# Nanobody design review: ribosomal protein L29

The target is 50S ribosomal protein L29 from Kanagawavirus, and the binder is a 123-residue nanobody. The site is a helical surface that mixes hydrophobic and charged side chains, together with a loop near the target's N-terminus.

Target sequence: MQYLTEKQLRNLSVESLDEIRREVGTSIGSAKHSFEQNGAKADYVHQRLLEKYLTKVKAVLTAKRNVLNQ

Starting nanobody: EVQLVESGGGLVQPGGSLRLSCAASGFTLSTYYISWVRQAPGKGLEWVAVIMQSADVTDYVDSVKGRFTISRDNAKKSLYLQMNSLRAEDTAVYYCARAENASKLFDFEFAVRGQGTLVTVSS

Numbering is sequential along each chain, with no antibody scheme applied. The helical surface runs from target Lys41 to Lys56, and the loop from target Tyr3 to Thr5. All structures and binding effects here are model predictions, so experiments might show something different. Each trial is compared with the parent sequence, meaning the best design up to that point.

## CDR2 and the helical surface

Trial 1 combines V50P, T58K and D59Y. Binder Val50 rests against target Leu49, the binder's Thr58 backbone hydrogen-bonds to target Lys52, and binder Asp59 forms salt bridges with target Arg48 and Lys52. The variant is predicted to bind far less tightly than the parent sequence. No reliable pose emerges; proline may distort the strand, and the added lysine may be repelled by this basic surface.

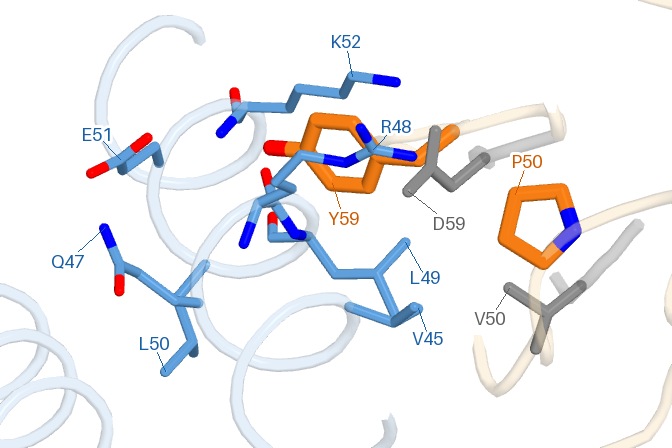
D59Y and V50P overlaid on the parent pose near target Arg48, Leu49 and Lys52, with old side chains gray, new ones orange and target residues blue. Throughout, dashed lines are the polar contacts of just the one model drawn; the text follows the consensus of the predictions, so the two can differ.

Trial 2 pairs V57I with D59Y. Binder Val57 touches target Leu49, Lys52, Tyr53 and Lys56, beside the salt bridges of binder Asp59. If both mutations are introduced, binding is expected to weaken sharply. The binder's placement becomes uncertain, so the contacts cannot show which mutation is responsible.

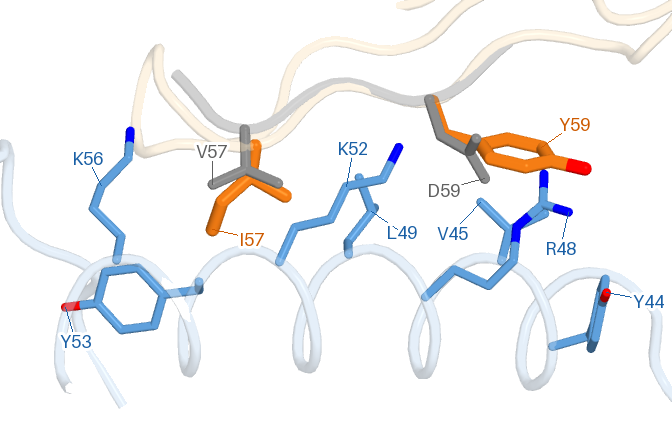
D59Y and V57I overlaid on the parent pose, with target Arg48, Leu49, Lys52 and Tyr53.

Trial 3 makes M52W and V57Q. Binder Met52 lies against target Tyr3 and Leu49, sharing the leucine with binder Val57. With these mutations, the modelled binder grips the target much worse. It has no dependable pose, perhaps because tryptophan crowds the patch or glutamine brings a polar amide into hydrophobic packing.

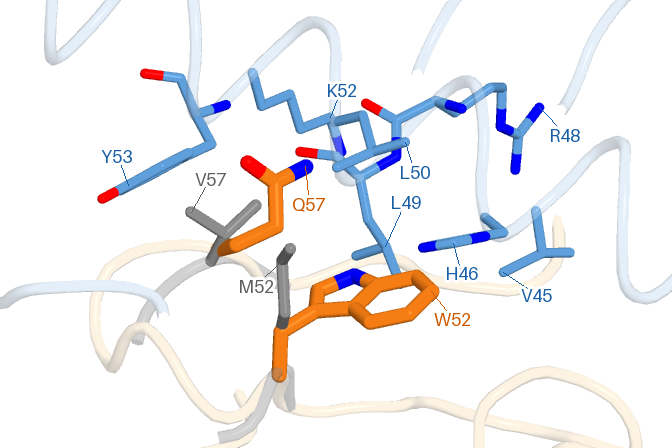
M52W and V57Q overlaid on the parent pose, with target Leu49, Leu50 and Tyr53.

## The N-terminal loop and the helix beside it

Trial 4 introduces S54P and D107N. Binder Ser54 only grazes target Tyr3, Leu4 and Thr5, and binder Asp107 has no lasting contact. The variant's predicted grip is tighter than before, and it becomes the parent sequence. Binder Pro54 now sits against target Tyr3 and Thr5. Binder Tyr33 gains a hydrogen bond to target Tyr3, which binder Gln53 no longer touches, while binder Trp47 and Met52 reach target Lys41 and Tyr53, respectively. Proline's rigid ring may settle CDR2, although D107N could also contribute.

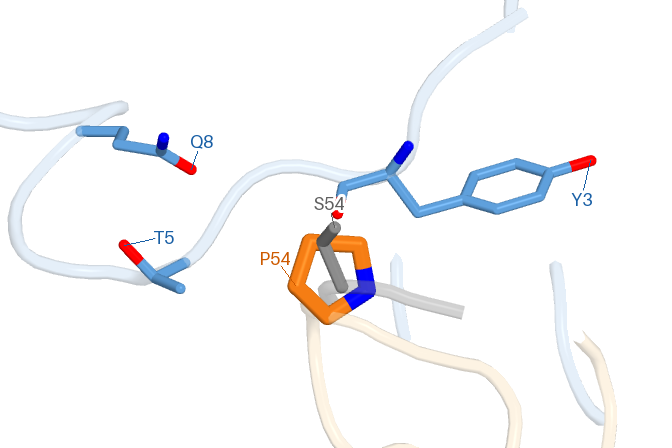
S54P beside target Tyr3, Thr5 and Gln8.

Trial 5 combines D56W and D59Q. Binder Asp56 makes no consistent contact, whereas binder Asp59 pairs with target Arg48 and Lys52 and touches target Leu49. The combination is computed to be strongly unfavorable for binding. No pose is trustworthy; glutamine may give up the charge pairing without supplying enough packing in return.

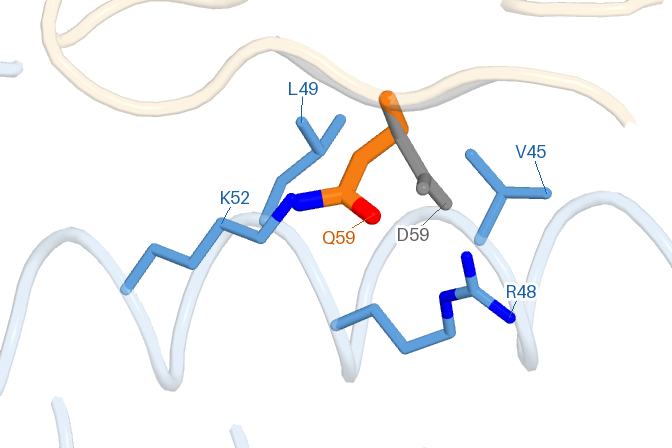
D59Q overlaid on the parent pose, with target Arg48, Leu49 and Lys52.

Trial 6 makes Y33H and T58I. Binder Tyr33 hydrogen-bonds to target Tyr3 and His46 and leans on target Leu49, while binder Thr58 holds target Lys52 through its backbone. The predicted change in binding is a large decrease. The complex is poorly defined. Histidine may cover the leucine less well, but its effect cannot be separated from that of T58I.

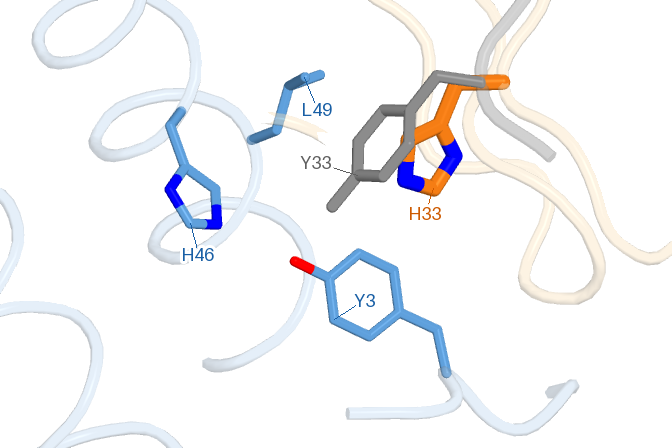
Y33H with target Tyr3, His46 and Leu49.

## CDR3 and CDR2 along the helix

Trial 7 brings together P54G, A102Y and L105I. Binder Pro54 touches target Tyr3 and Thr5, binder Ala102 meets target His46, and binder Leu105 meets target Val45. By prediction, this variant should bind more tightly than the parent sequence, and all three mutations are carried forward. Binder Tyr102 spreads across target Ala42, Asp43 and His46, while binder Gly54 only skims the loop and binder Ile105 makes no stable contact. Binder Met52, Gln53 and Val57 pick up target Leu50, Tyr3 and Lys56, respectively. The added packing plausibly outweighs the hydrogen bonds lost from binder Tyr33 to target Tyr3 and from the binder's Ala55 backbone to target Lys56.

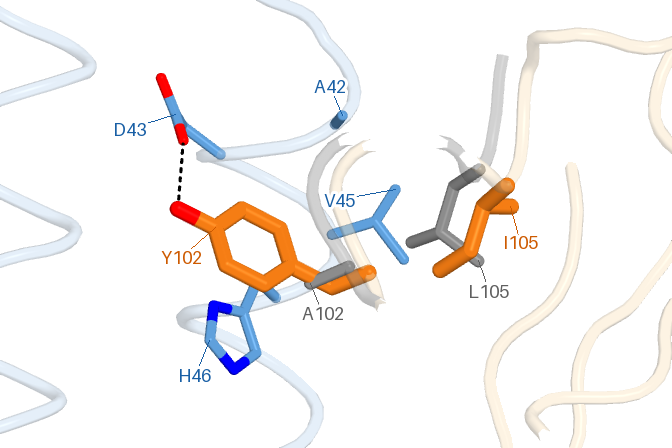
A102Y and L105I with target Ala42, Asp43, Val45 and His46.

Trial 8 pairs V50K with D59W. Both original binder residues touch target Leu49, and the aspartate also bridges to target Arg48 and Lys52. If these mutations are introduced, predicted binding weakens greatly. No convincing pose remains. Burying a lysine charge against leucine is a likely cost, though this trial does not isolate it.

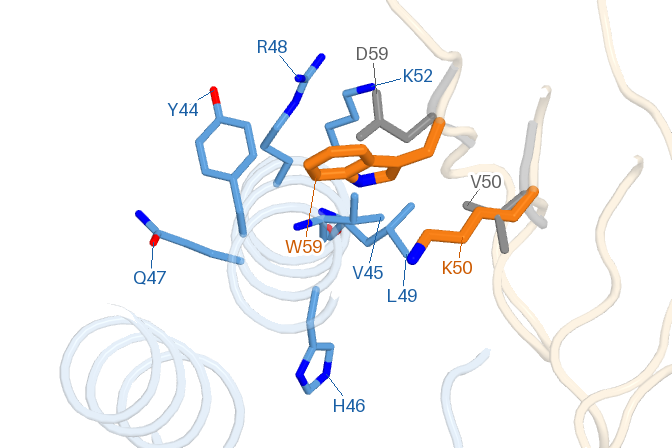
D59W and V50K overlaid on the parent pose, with target Val45, Arg48 and Leu49.

Trial 9 makes Y102R and S103A. Binder Tyr102 covers target Ala42, Asp43 and His46, and binder Ser103 brushes target Ala42. With this pair, the binder is expected to grip much worse. Yet binder Arg102 forms a salt bridge with target Asp43, both it and binder Tyr33 touch and hydrogen-bond to target His46, and binder Ala103 keeps the serine's faint contact. These contacts do not explain the loss.

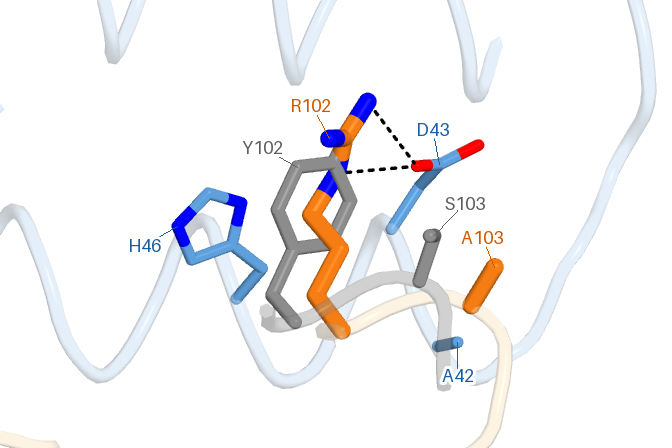
Y102R and S103A with target Ala42, Asp43 and His46.

Trial 10 combines Y102R with F106W, replacing the same tyrosine and the binder phenylalanine that lies over target Lys41, Ala42 and Val45. The variant's computed grip is far looser than before. Its placement is unreliable. Since Y102R also features in the previous loss, the larger ring at binder position 106 cannot be singled out.

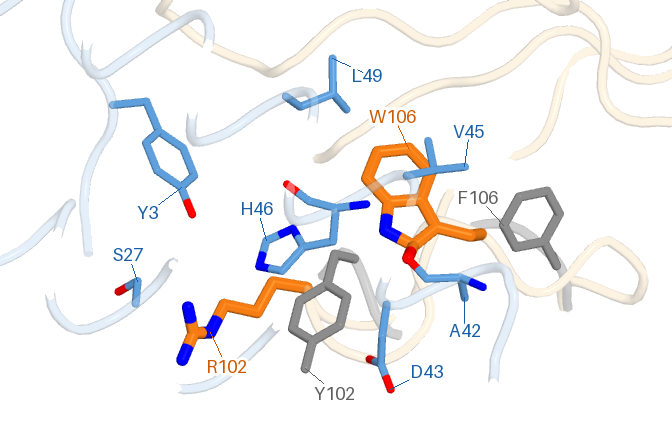
F106W and Y102R with target Ala42, Asp43, Val45 and His46.

Trial 11 introduces Q53P and D59W. Binder Gln53 touches target Tyr3, and binder Asp59 contacts target Leu49 alongside its salt bridges. The pair is predicted to be favorable for binding and joins the parent sequence. Binder Pro53 keeps the tyrosine contact, while binder Trp59 lies across target Val45, Arg48, Leu49 and Lys52. Binder Lys65 also no longer sits near the like charge of target Arg48. Arginine and lysine have long hydrocarbon stems, so a broad indole ring may recover through packing what is lost in charge pairing. The result also points to V50K as the likelier problem in trial 8.

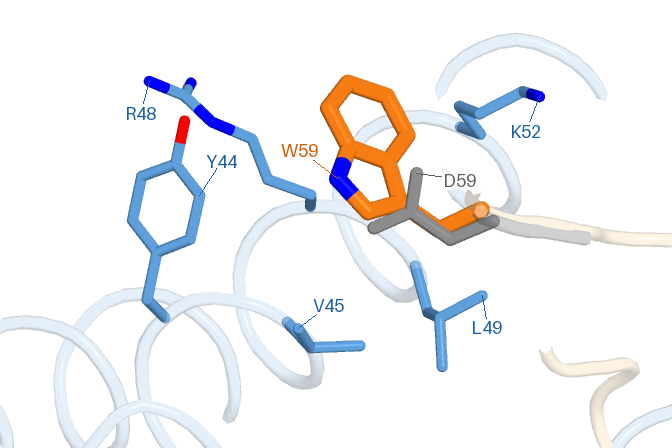
D59W with target Val45, Arg48, Leu49 and Lys52.

## The flanks of the site

Trial 12 makes V57I and Y102A. Binder Val57 contacts target Leu49, Lys52, Tyr53 and Lys56, and in the current parent sequence Tyr102 rests only on target His46. The modelled change in binding is a large decrease. Binder Ile57 loses target Lys56, while binder Ala102 still reaches the histidine. These modest differences hardly account for the drop, though alanine presumably covers less surface.

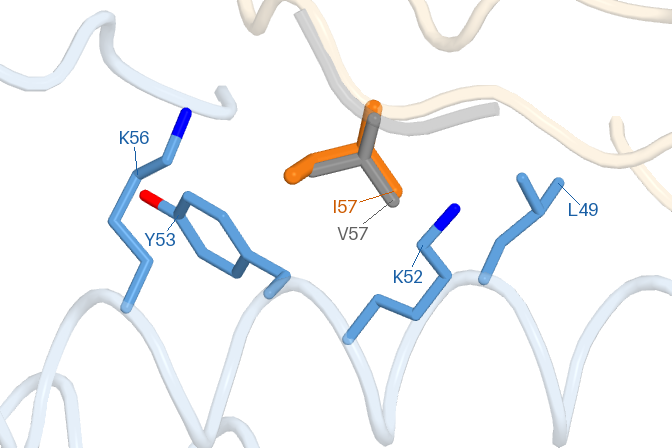
V57I with target Leu49, Lys52, Tyr53 and Lys56.

Trial 13 pairs G54L with F106Y. Binder Gly54 skims target Tyr3, Leu4 and Thr5, and binder Phe106 covers target Lys41, Ala42 and Val45. The variant is expected to bind far less tightly than the parent sequence. No clear pose is found; leucine may strain the CDR2 turn, or the new hydroxyl may lack a partner.

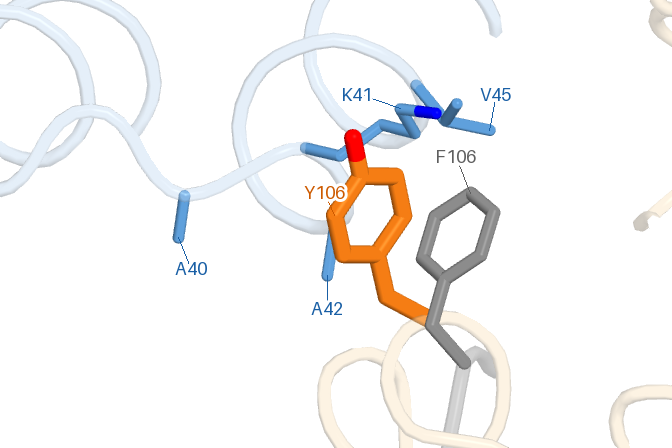
F106Y overlaid on the parent pose, with target Lys41, Ala42 and Val45.

Trial 14 introduces Y33L and F106M, replacing the binder rings that sit on target Leu49 and around target Val45, respectively. If both are introduced, computed binding weakens severely. The binder cannot be placed with confidence, possibly because aliphatic side chains do not reproduce those flat packing surfaces.

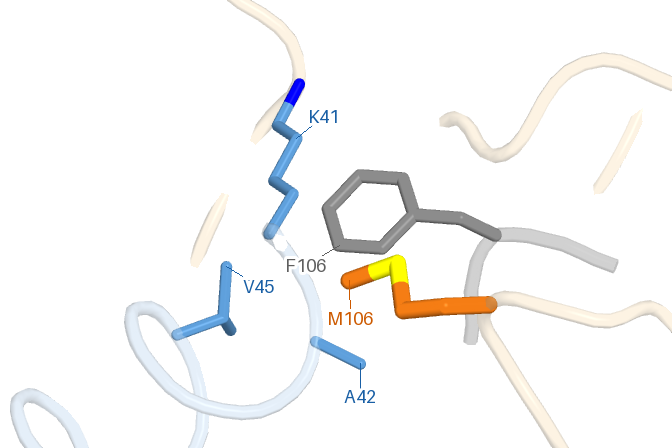
F106M with target Lys41, Ala42 and Val45.

Trial 15 makes P53M and Y102S. Binder Pro53 touches target Tyr3, and binder Tyr102 touches target His46. With these mutations, the binder is predicted to grip much worse. The pose is unresolved, leaving a more flexible CDR2 and a missing aromatic contact as possible causes.

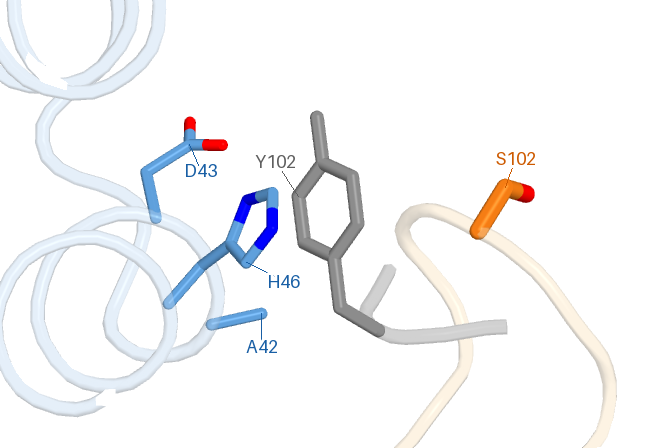
Y102S overlaid on the parent pose, with target Ala42, Asp43 and His46.

## Around target Lys52 and His46

Trial 16 combines D56E, V57L and T58I. Binder Asp56 grazes target Lys56, binder Val57 nestles among target Leu49, Lys52, Tyr53 and Lys56, and the binder's Thr58 backbone bonds to target Lys52. The variant's modelled grip is far looser than before. No reliable arrangement emerges; reshaping consecutive side chains may displace the strand and its hydrogen bond.

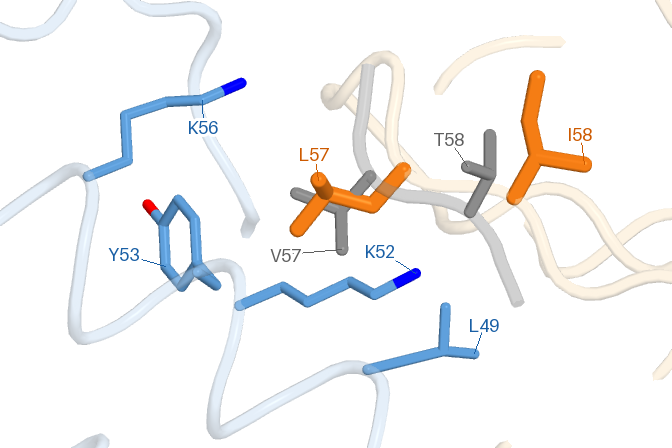
V57L and T58I with target Leu49, Lys52, Tyr53 and Lys56.

Trial 17 introduces Y102N and F106N. Binder Tyr102 lies on target His46, and binder Phe106 on target Lys41, Ala42 and Val45. The pair is predicted to be highly unfavorable for binding. Neither asparagine holds a contact, and binder Val57 and Trp59 lose target Lys56 and Lys52, respectively. Binder Tyr33 gains hydrogen bonds to target Tyr3 and His46 and packs against the latter, apparently too little to replace the CDR3 rings.

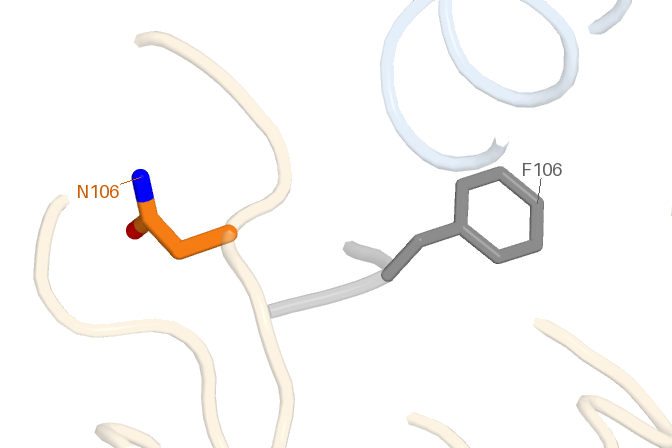
F106N, with the parent binder overlaid on the new pose and no target residue near enough to draw.

Trial 18 makes W59I and Y102S. Binder Trp59 spans target Val45, Arg48, Leu49 and Lys52, while binder Tyr102 meets target His46. The expected change in binding is a decrease. Binder Ile59 misses target Val45, and binder Lys65 again approaches target Arg48. Binder Ser102 still touches target His46, and both it and binder Tyr33 hydrogen-bond there, but this seems not to make up for the smaller side chains.

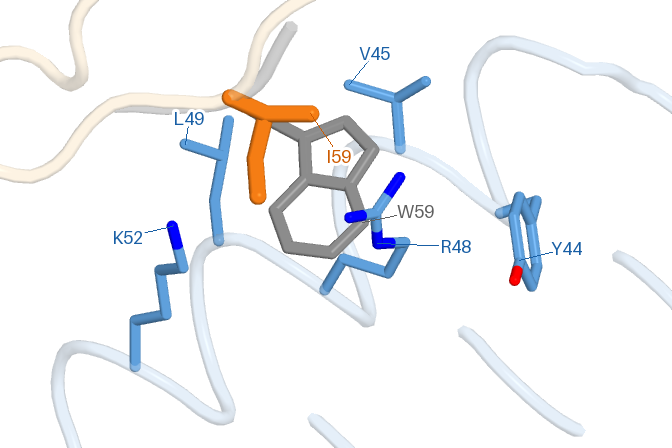
W59I with target Val45, Arg48, Leu49 and Lys52.

Trial 19 pairs Y33F with T58N. Binder Tyr33 rests on target Leu49, and binder Thr58 makes its backbone bond to target Lys52. The variant is predicted to bind far less tightly than the parent sequence. There is no dependable pose to interpret; either the tyrosine hydroxyl or threonine's preference for an extended strand could matter.

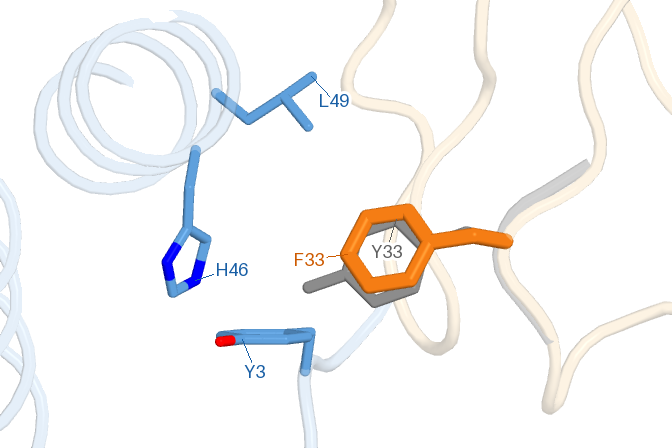
Y33F overlaid on the parent pose, with target Tyr3, His46 and Leu49.

## The whole interface

The best design overall comes from trial 11. It carries Q53P, S54G, D59W, A102Y, L105I and D107N relative to the starting nanobody, and is predicted to bind far better, with a confidently modelled interface.

Final nanobody: EVQLVESGGGLVQPGGSLRLSCAASGFTLSTYYISWVRQAPGKGLEWVAVIMPGADVTWYVDSVKGRFTISRDNAKKSLYLQMNSLRAEDTAVYYCARAENYSKIFNFEFAVRGQGTLVTVSS

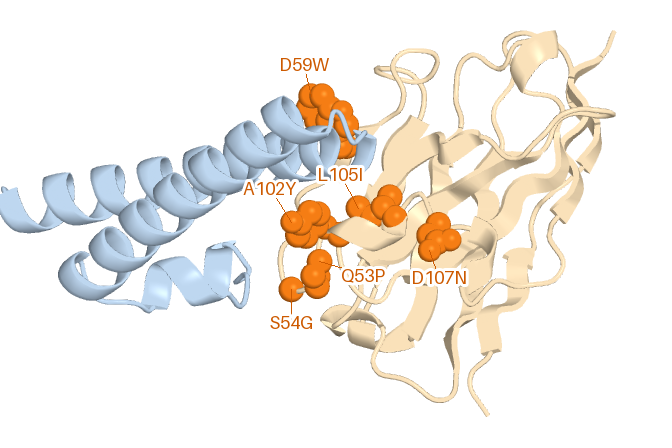
The final complex, with the target pale blue, the binder pale orange and side chains that differ from the start as orange spheres.

The predictions favor broad hydrophobic coverage of target Leu49, supplied by binder Tyr33, Val50, Met52, Val57 and Trp59. Binder Trp47, Trp59 and Phe106 extend that surface over target Val45, and binder Tyr102 covers target His46. At the edges, binder Pro53 meets target Tyr3, binder Ala55 meets target Tyr53, and the binder's Thr58 backbone bonds to target Lys52.

On the binder, the favored pattern is aromatic side chains at 33, 59, 102 and 106, compact valines at 50 and 57, methionine at 52, threonine at 58, and glycine or proline at 54. Tryptophan at 59, alongside Pro53, is preferred even to a salt-bridging aspartate, but variants with tyrosine there fare poorly, so an aromatic ring is no guarantee.

The predictions argue against charged or polar substitutions at binder positions 50 and 57, and against trading the CDR3 rings for polar side chains, even when new hydrogen bonds appear. Every variant altering binder position 33, 50, 52, 57, 58 or 106 has much weaker predicted binding, conservative substitutions included. Each of those variants carries more than one mutation, however, so these preferences are inferred from combinations.